# Substitutions in a nanobody against a CENP-V/GFA protein

The target is a CENP-V/GFA domain-containing protein from Desulfuromonadales.

Target sequence: MEGHFTGSCHCGEVAFEINGKVLNVVNCHCSICRKANGGVFSSFAVVPEEIFTVVKGGDSLTRYAMSDKGEKNFCSVCGAPVFNRNKLYPGIAVVPLGCFEEPARLTPQADIFCADRLPWVTPYGGSNCYDQGFDG

Starting nanobody, numbered sequentially: QVQLQESGGGLVQAGGSLRLSCAASGTIFNIDMMGWYRQAPGKEREFVATIFETLVANYADSVKGRFTISRDNAKNTVYLQMNSLKPEDTAVYYCAVFSFGGPMRSYWGQGTQVTVSS

Every structure and outcome here is a computed prediction, and none comes from a measurement.

## CDR2 and the flanks of CDR3

How does V56I+N58Y+F98L+M104F compare with the starting nanobody, its parent?

Prediction: It ranks lower. In CDR2, Ile56 keeps valine's contact with target Glu50, and Tyr58 reaches target Gly91 as well as Pro90. In CDR3, Phe104 adds target Asn24, Val26 and Ile112, but Leu98 loses target Phe134 while keeping Tyr89. The missing ring at binder position 98 may outweigh the added packing.

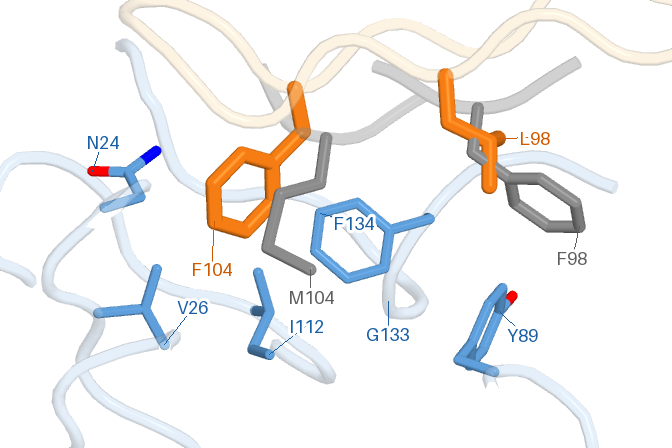
M104F+F98L near target Tyr89, Ile112 and Phe134, with old side chains gray, new ones orange and target residues blue. Here and below, any dashes link polar atoms that lie close in one sampled model; the text goes by what most predictions agree on, which may be fewer bonds.

What does L55G+V56T do in CDR2?

Prediction: The ranking is essentially unchanged, so the parent stays. Neither leucine nor glycine at binder position 55 steadily touches the target. Thr56, similar in shape to valine, still rests against target Glu50.

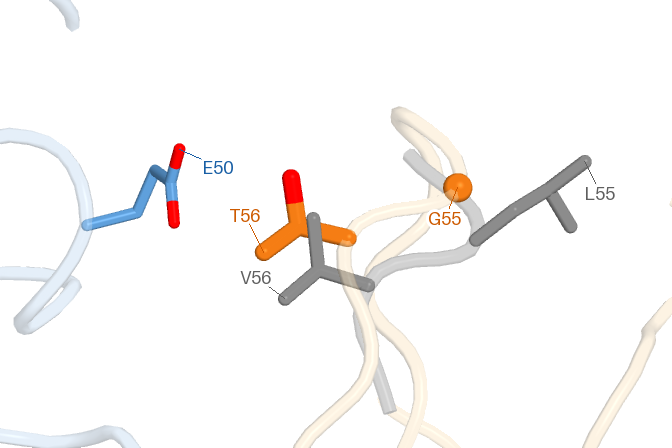
V56T+L55G beside target Glu50.

How does N58Y+P103A, spanning CDR2 and CDR3, fare?

Prediction: This mutant ranks higher and becomes the parent. Tyr58 again covers target Pro90 and Gly91, where asparagine meets only the proline, and Ala103 keeps the contact with target Tyr130. Binder Met33 gains target Tyr89, while binder Phe52 loses target Pro48. Aromatic rings pack well on proline, making Tyr58 a plausible contributor, though neither substitution is tested alone.

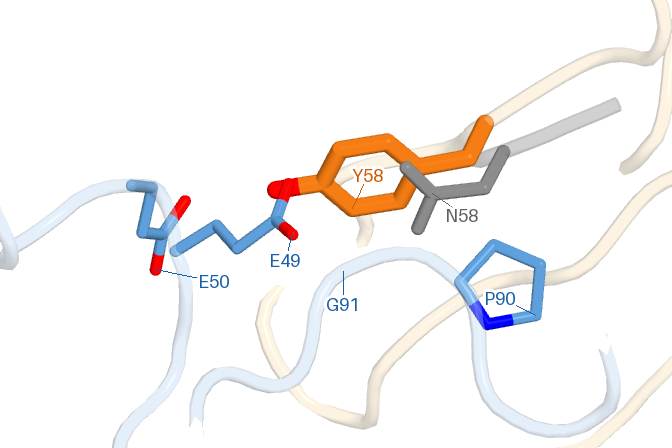
N58Y beside target Pro90 and Gly91.

What follows from V56N+Y58L+F98M+M104Q?

Prediction: A large predicted loss. Asn56 adds a hydrogen bond to target Glu50, and Gln104 still meets target Phe134. However, Leu58 loses target Pro90 and Met98 loses target Phe134. The new bond probably cannot make up for the aromatic packing removed.

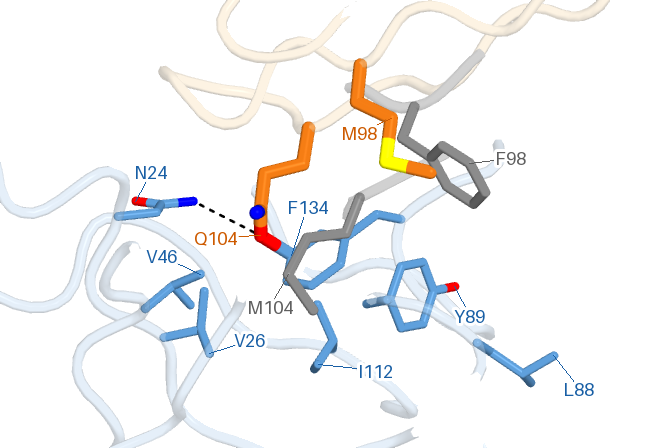
M104Q+F98M near target Tyr89, Ile112 and Phe134.

What happens when M104R+S106R puts arginines in CDR3?

Prediction: The mutant ranks far lower. In the parent, both Met104 and Ser106 lie against target Phe134, and long, charged side chains may suit that nonpolar surface poorly. The mutant cannot be placed reliably on the target, so its own contacts are unknown.

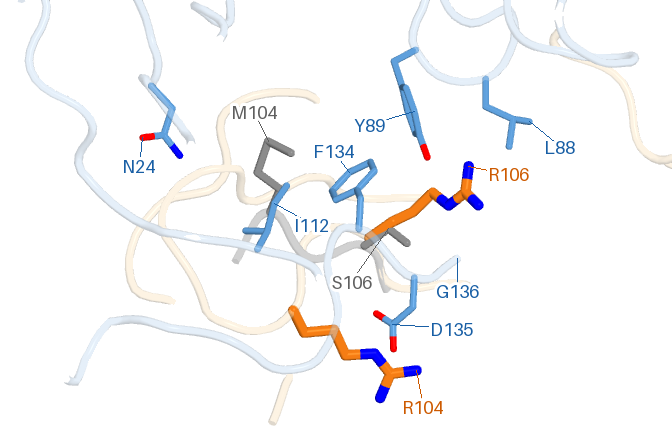
M104R+S106R laid onto the parent's pose, near target Ile112, Phe134 and Asp135.

## The CDR3 tip and the neighboring CDR2 face

Where does F29S+G102T+A103P+S106A, changing CDR1 and CDR3, rank?

Prediction: Higher, and all four substitutions carry forward. Thr102 hydrogen-bonds to target Asn24, as the glycine backbone does in the parent, and binder Gly101 gains a backbone bond to the same residue. The restored Pro103 touches target Asp135 as well as Tyr130, Ala106 stays on target Phe134, and binder Met104 gains target Ile112. Binder position 29 has no steady contact before or after. A better-seated CDR3 could explain the result, but no single substitution can be credited.

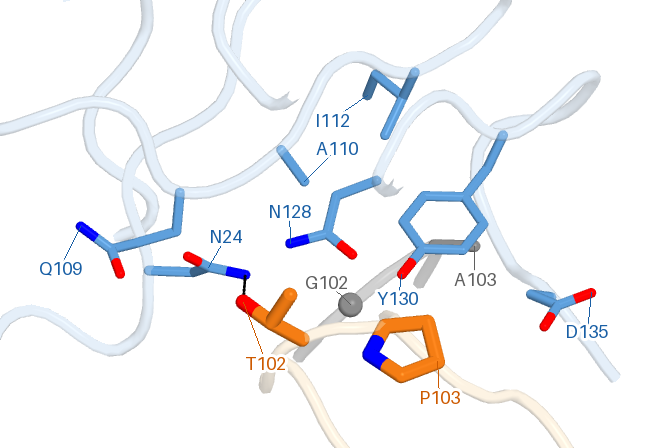
G102T+A103P among target Asn24, Tyr130 and Asp135.

What is the effect of F52L+F100Y, in CDR2 and CDR3?

Prediction: A predicted gain makes this mutant the parent. Tyr100 keeps phenylalanine's contacts with target Leu23, Val46, Ile92 and Phe134, and its backbone bond to target Asn24. Leu52 only grazes target Gly91 and Ile92, against which Phe52 packs.

Neither site explains the gain directly, but their neighbors change. Binder Asp32 reaches target Leu23, binder Met33 reaches target Ile92, and binder Thr50 hydrogen-bonds to the backbone of target Pro90. The pair may let the surrounding surface settle closer.

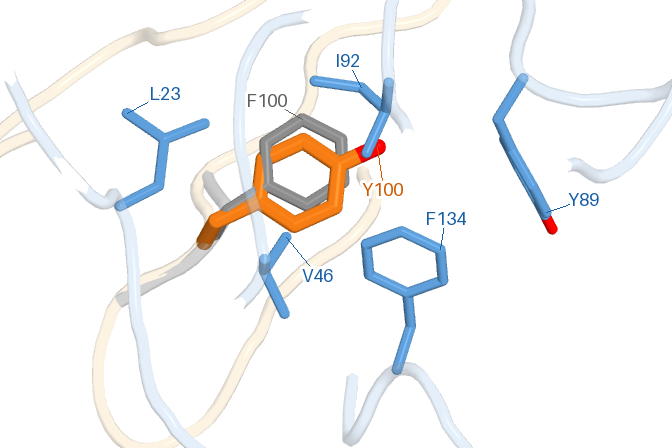
F100Y among target Leu23, Val46, Ile92 and Phe134.

What if L52F+Y58N returns two CDR2 positions to their starting residues?

Prediction: The predicted loss is large. Phe52 packs against target Pro48, Gly91 and Ile92, but Asn58 gives up target Gly91. Binder Asp32 loses target Leu23, and binder Met33 loses target Tyr89 and Ile92. Since Tyr100 is still present, Leu52 and Tyr58 appear to matter as a pair, although their shares cannot be separated.

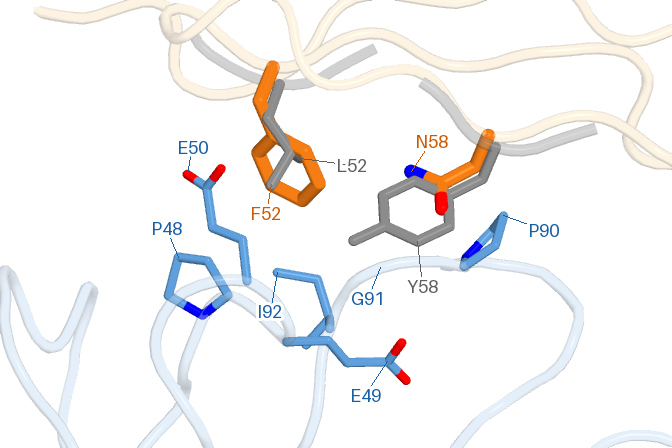
L52F+Y58N near target Pro48, Pro90, Gly91 and Ile92.

How does the interface respond to T50R+Y100T+G101L+R105S?

Prediction: This mutant ranks far lower, and its pose shifts. Binder Arg50 trades the bond to target Pro90 for a salt bridge with target Glu50. Thr100 retains only target Leu23, Leu101 loses the bond to target Asn24, and Ser105 keeps a bond to target Asp135 but leaves Gly136. Even with another salt bridge, from binder Glu53 to target Lys21, charge pairing seems a poor replacement for the CDR3 contacts.

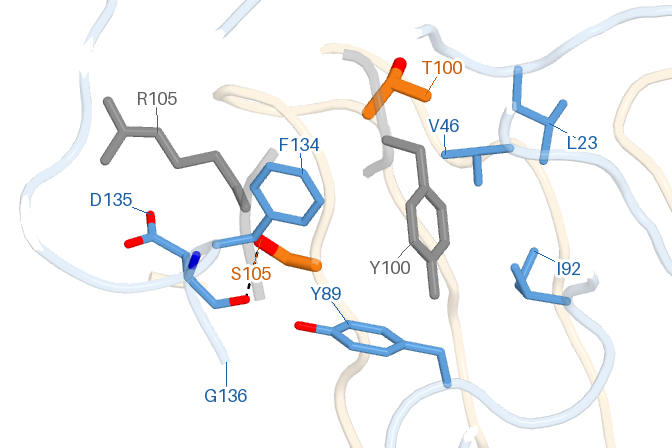
Y100T+R105S near target Leu23, Val46, Phe134 and Asp135.

## CDR3 around target Tyr89, Phe134 and Asn24

How does L55G+F98L compare with the parent?

Prediction: It ranks lower. Binder position 55 still has no steady contact, and L55G is tolerated in the earlier mutant, which points to F98L. Leu98 keeps both target Tyr89 and Phe134 here, but binder Met33 loses target Tyr89 and binder Thr50 loses its bond to target Pro90. The ring may support the neighboring contacts in a way leucine cannot.

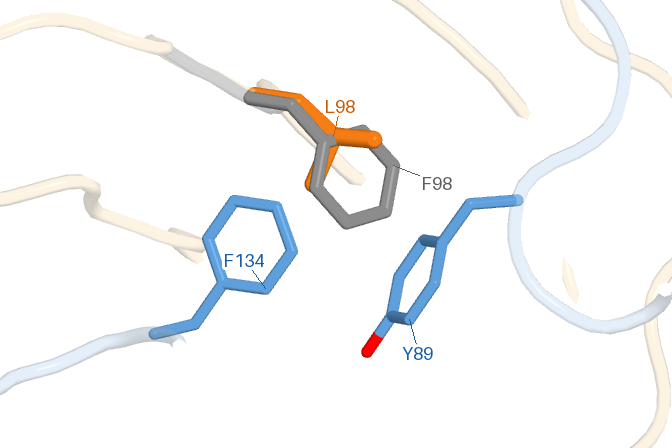
F98L beside target Tyr89 and Phe134.

What about N30W+F98T, in CDR1 and CDR3?

Prediction: A large predicted loss, with no dependable model of the complex. The parent's Asn30 only brushes target Lys21, whereas its Phe98 lies against target Tyr89 and Phe134. Small, polar threonine probably cannot fill that role, though the bulky Trp30 may also contribute.

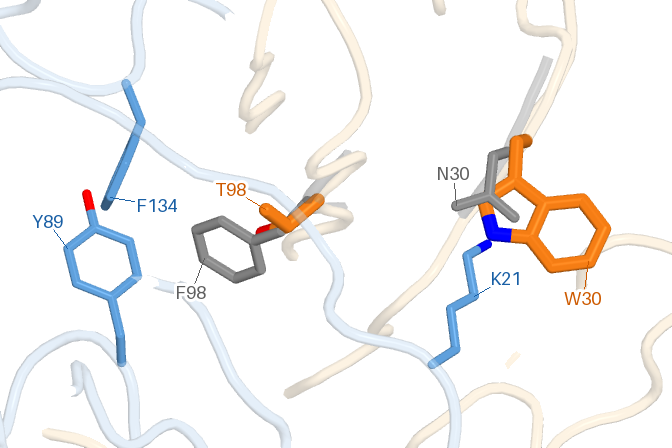
F98T+N30W with target Lys21, Tyr89 and Phe134.

What comes of enlarging two CDR3 residues with S99R+G101L?

Prediction: The mutant ranks far lower. Ser99's faint contact with target Phe134 and Gly101's backbone bond to target Asn24 disappear, and neither replacement finds a steady partner. Binder Phe98, Thr102 and Thr50 also lose contacts with target Phe134, Asn128 and Pro90, respectively. The loop may need small residues on either side of Tyr100 to hold its shape.

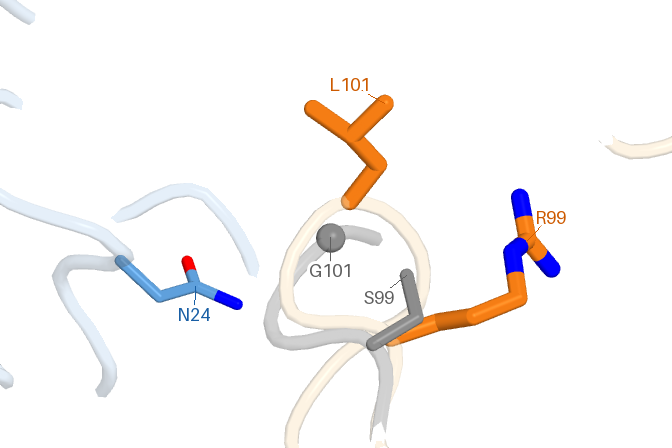
G101L+S99R near target Asn24.

Where does Y100L+P103I place the nanobody?

Prediction: Far lower than the parent. Leu100 keeps target Ile92, Phe134 and the Asn24 bond, but no longer reaches Leu23 or Val46. Ile103 only skims target Tyr130, and binder Gly101 and Thr50 lose their hydrogen bonds. Leucine is hydrophobic but seems too short to span this patch, and removing proline may also loosen the loop.

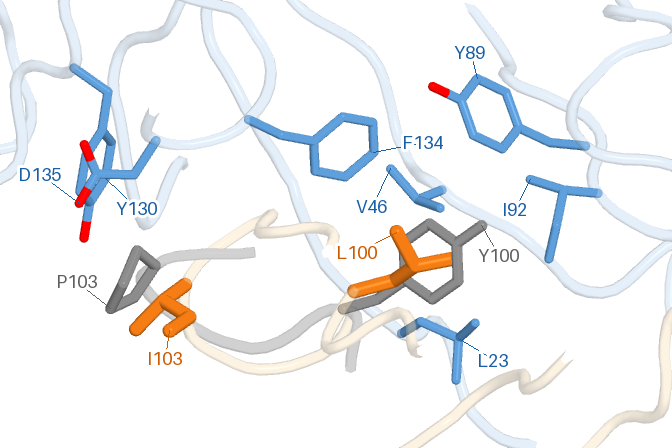
Y100L+P103I near target Leu23, Val46, Ile92 and Tyr130.

What does Y58R+Y100E+P103F+M104Y yield?

Prediction: The result is a large predicted loss, and the binding pose is too uncertain to assign contacts. Charges replace Tyr58, which covers target Pro90 and Gly91, and Tyr100, which fills the target's hydrophobic patch. Burying glutamate there is likely costly. The new rings at binder positions 103 and 104 might also crowd target Tyr130 and Phe134.

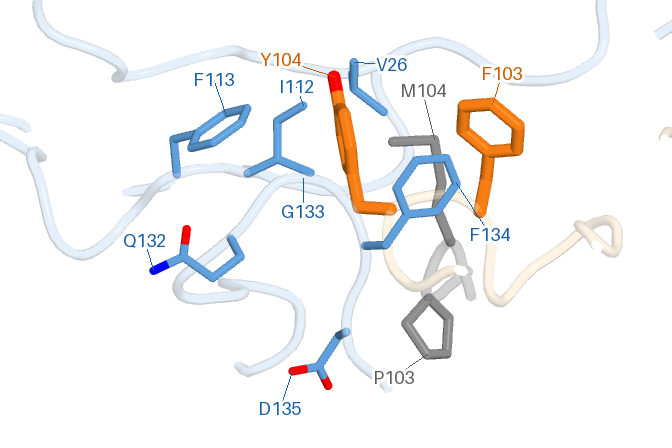
M104Y+P103F laid onto the parent's pose, near target Val26, Ile112 and Phe134.

How does V56E+F98L+Y100F+T102W fare?

Prediction: It ranks far lower, in a shifted pose. Where Thr102 touches target Asn128, Trp102 spreads over target Asn24, Val26, Ala110, Ile112 and Tyr130. Yet Leu98 and Phe100 both lose target Phe134, and Phe100 loses the bond to target Asn24. Glu56 leaves target Glu50 and sits near the like-charged target Glu2. Since Phe100 holds those contacts in earlier parents, the other substitutions probably drive the shift.

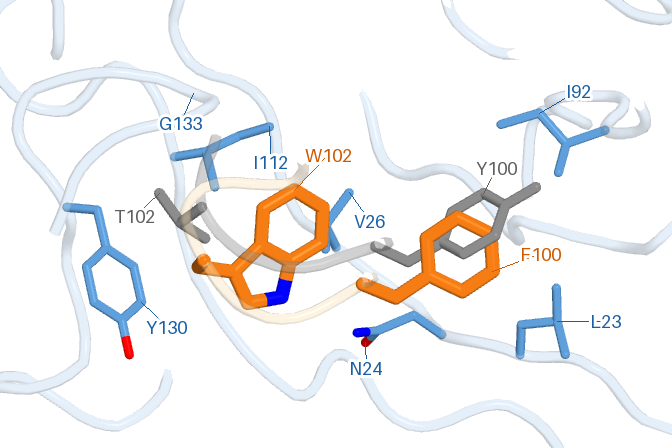
T102W+Y100F with the parent laid onto the new pose, near target Leu23, Asn24, Ile112 and Tyr130.

## The whole interface

The best design is the F52L+F100Y mutant, which ranks far higher than the start and has a confidently predicted interface. Altogether it carries F29S+F52L+N58Y+F100Y+G102T+S106A.

Final sequence: QVQLQESGGGLVQAGGSLRLSCAASGTISNIDMMGWYRQAPGKEREFVATILETLVAYYADSVKGRFTISRDNAKNTVYLQMNSLKPEDTAVYYCAVFSYGTPMRAYWGQGTQVTVSS

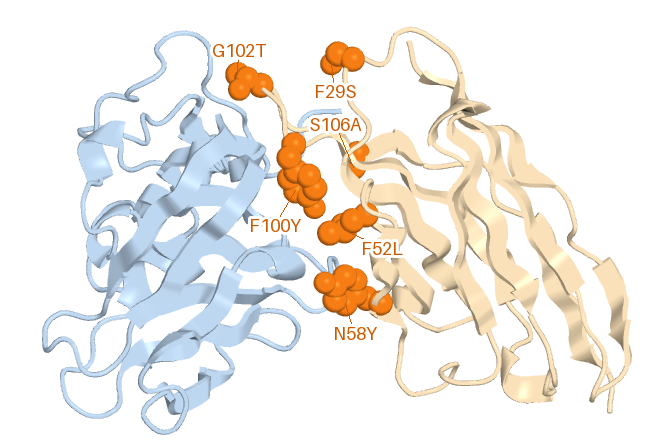
The final complex, with the target pale blue, the binder pale orange and side chains that differ from the start as orange spheres.

The predictions favor aromatic side chains at three binder positions: Phe98 against target Tyr89 and Phe134, Tyr100 across target Leu23, Val46, Ile92 and Phe134, and Tyr58 over target Pro90 and Gly91. Leu52 accompanies them well despite making little contact itself.

In the rest of CDR3, they favor small Ser99 and Gly101, backbone bonds to target Asn24, Thr102 and Pro103 at the tip, and nonpolar Met104 and Ala106 on target Phe134. Framework Tyr37, Glu44 and Phe47 meet target Leu88, Lys69 and Pro90, respectively, but are never varied.

They disfavor removing the three rings, enlarging the residues beside binder Tyr100, and placing charges against target Phe134. Extra contacts bring no predicted benefit in mutants that give up this core. Because every mutant combines substitutions, these preferences for single positions remain inferences.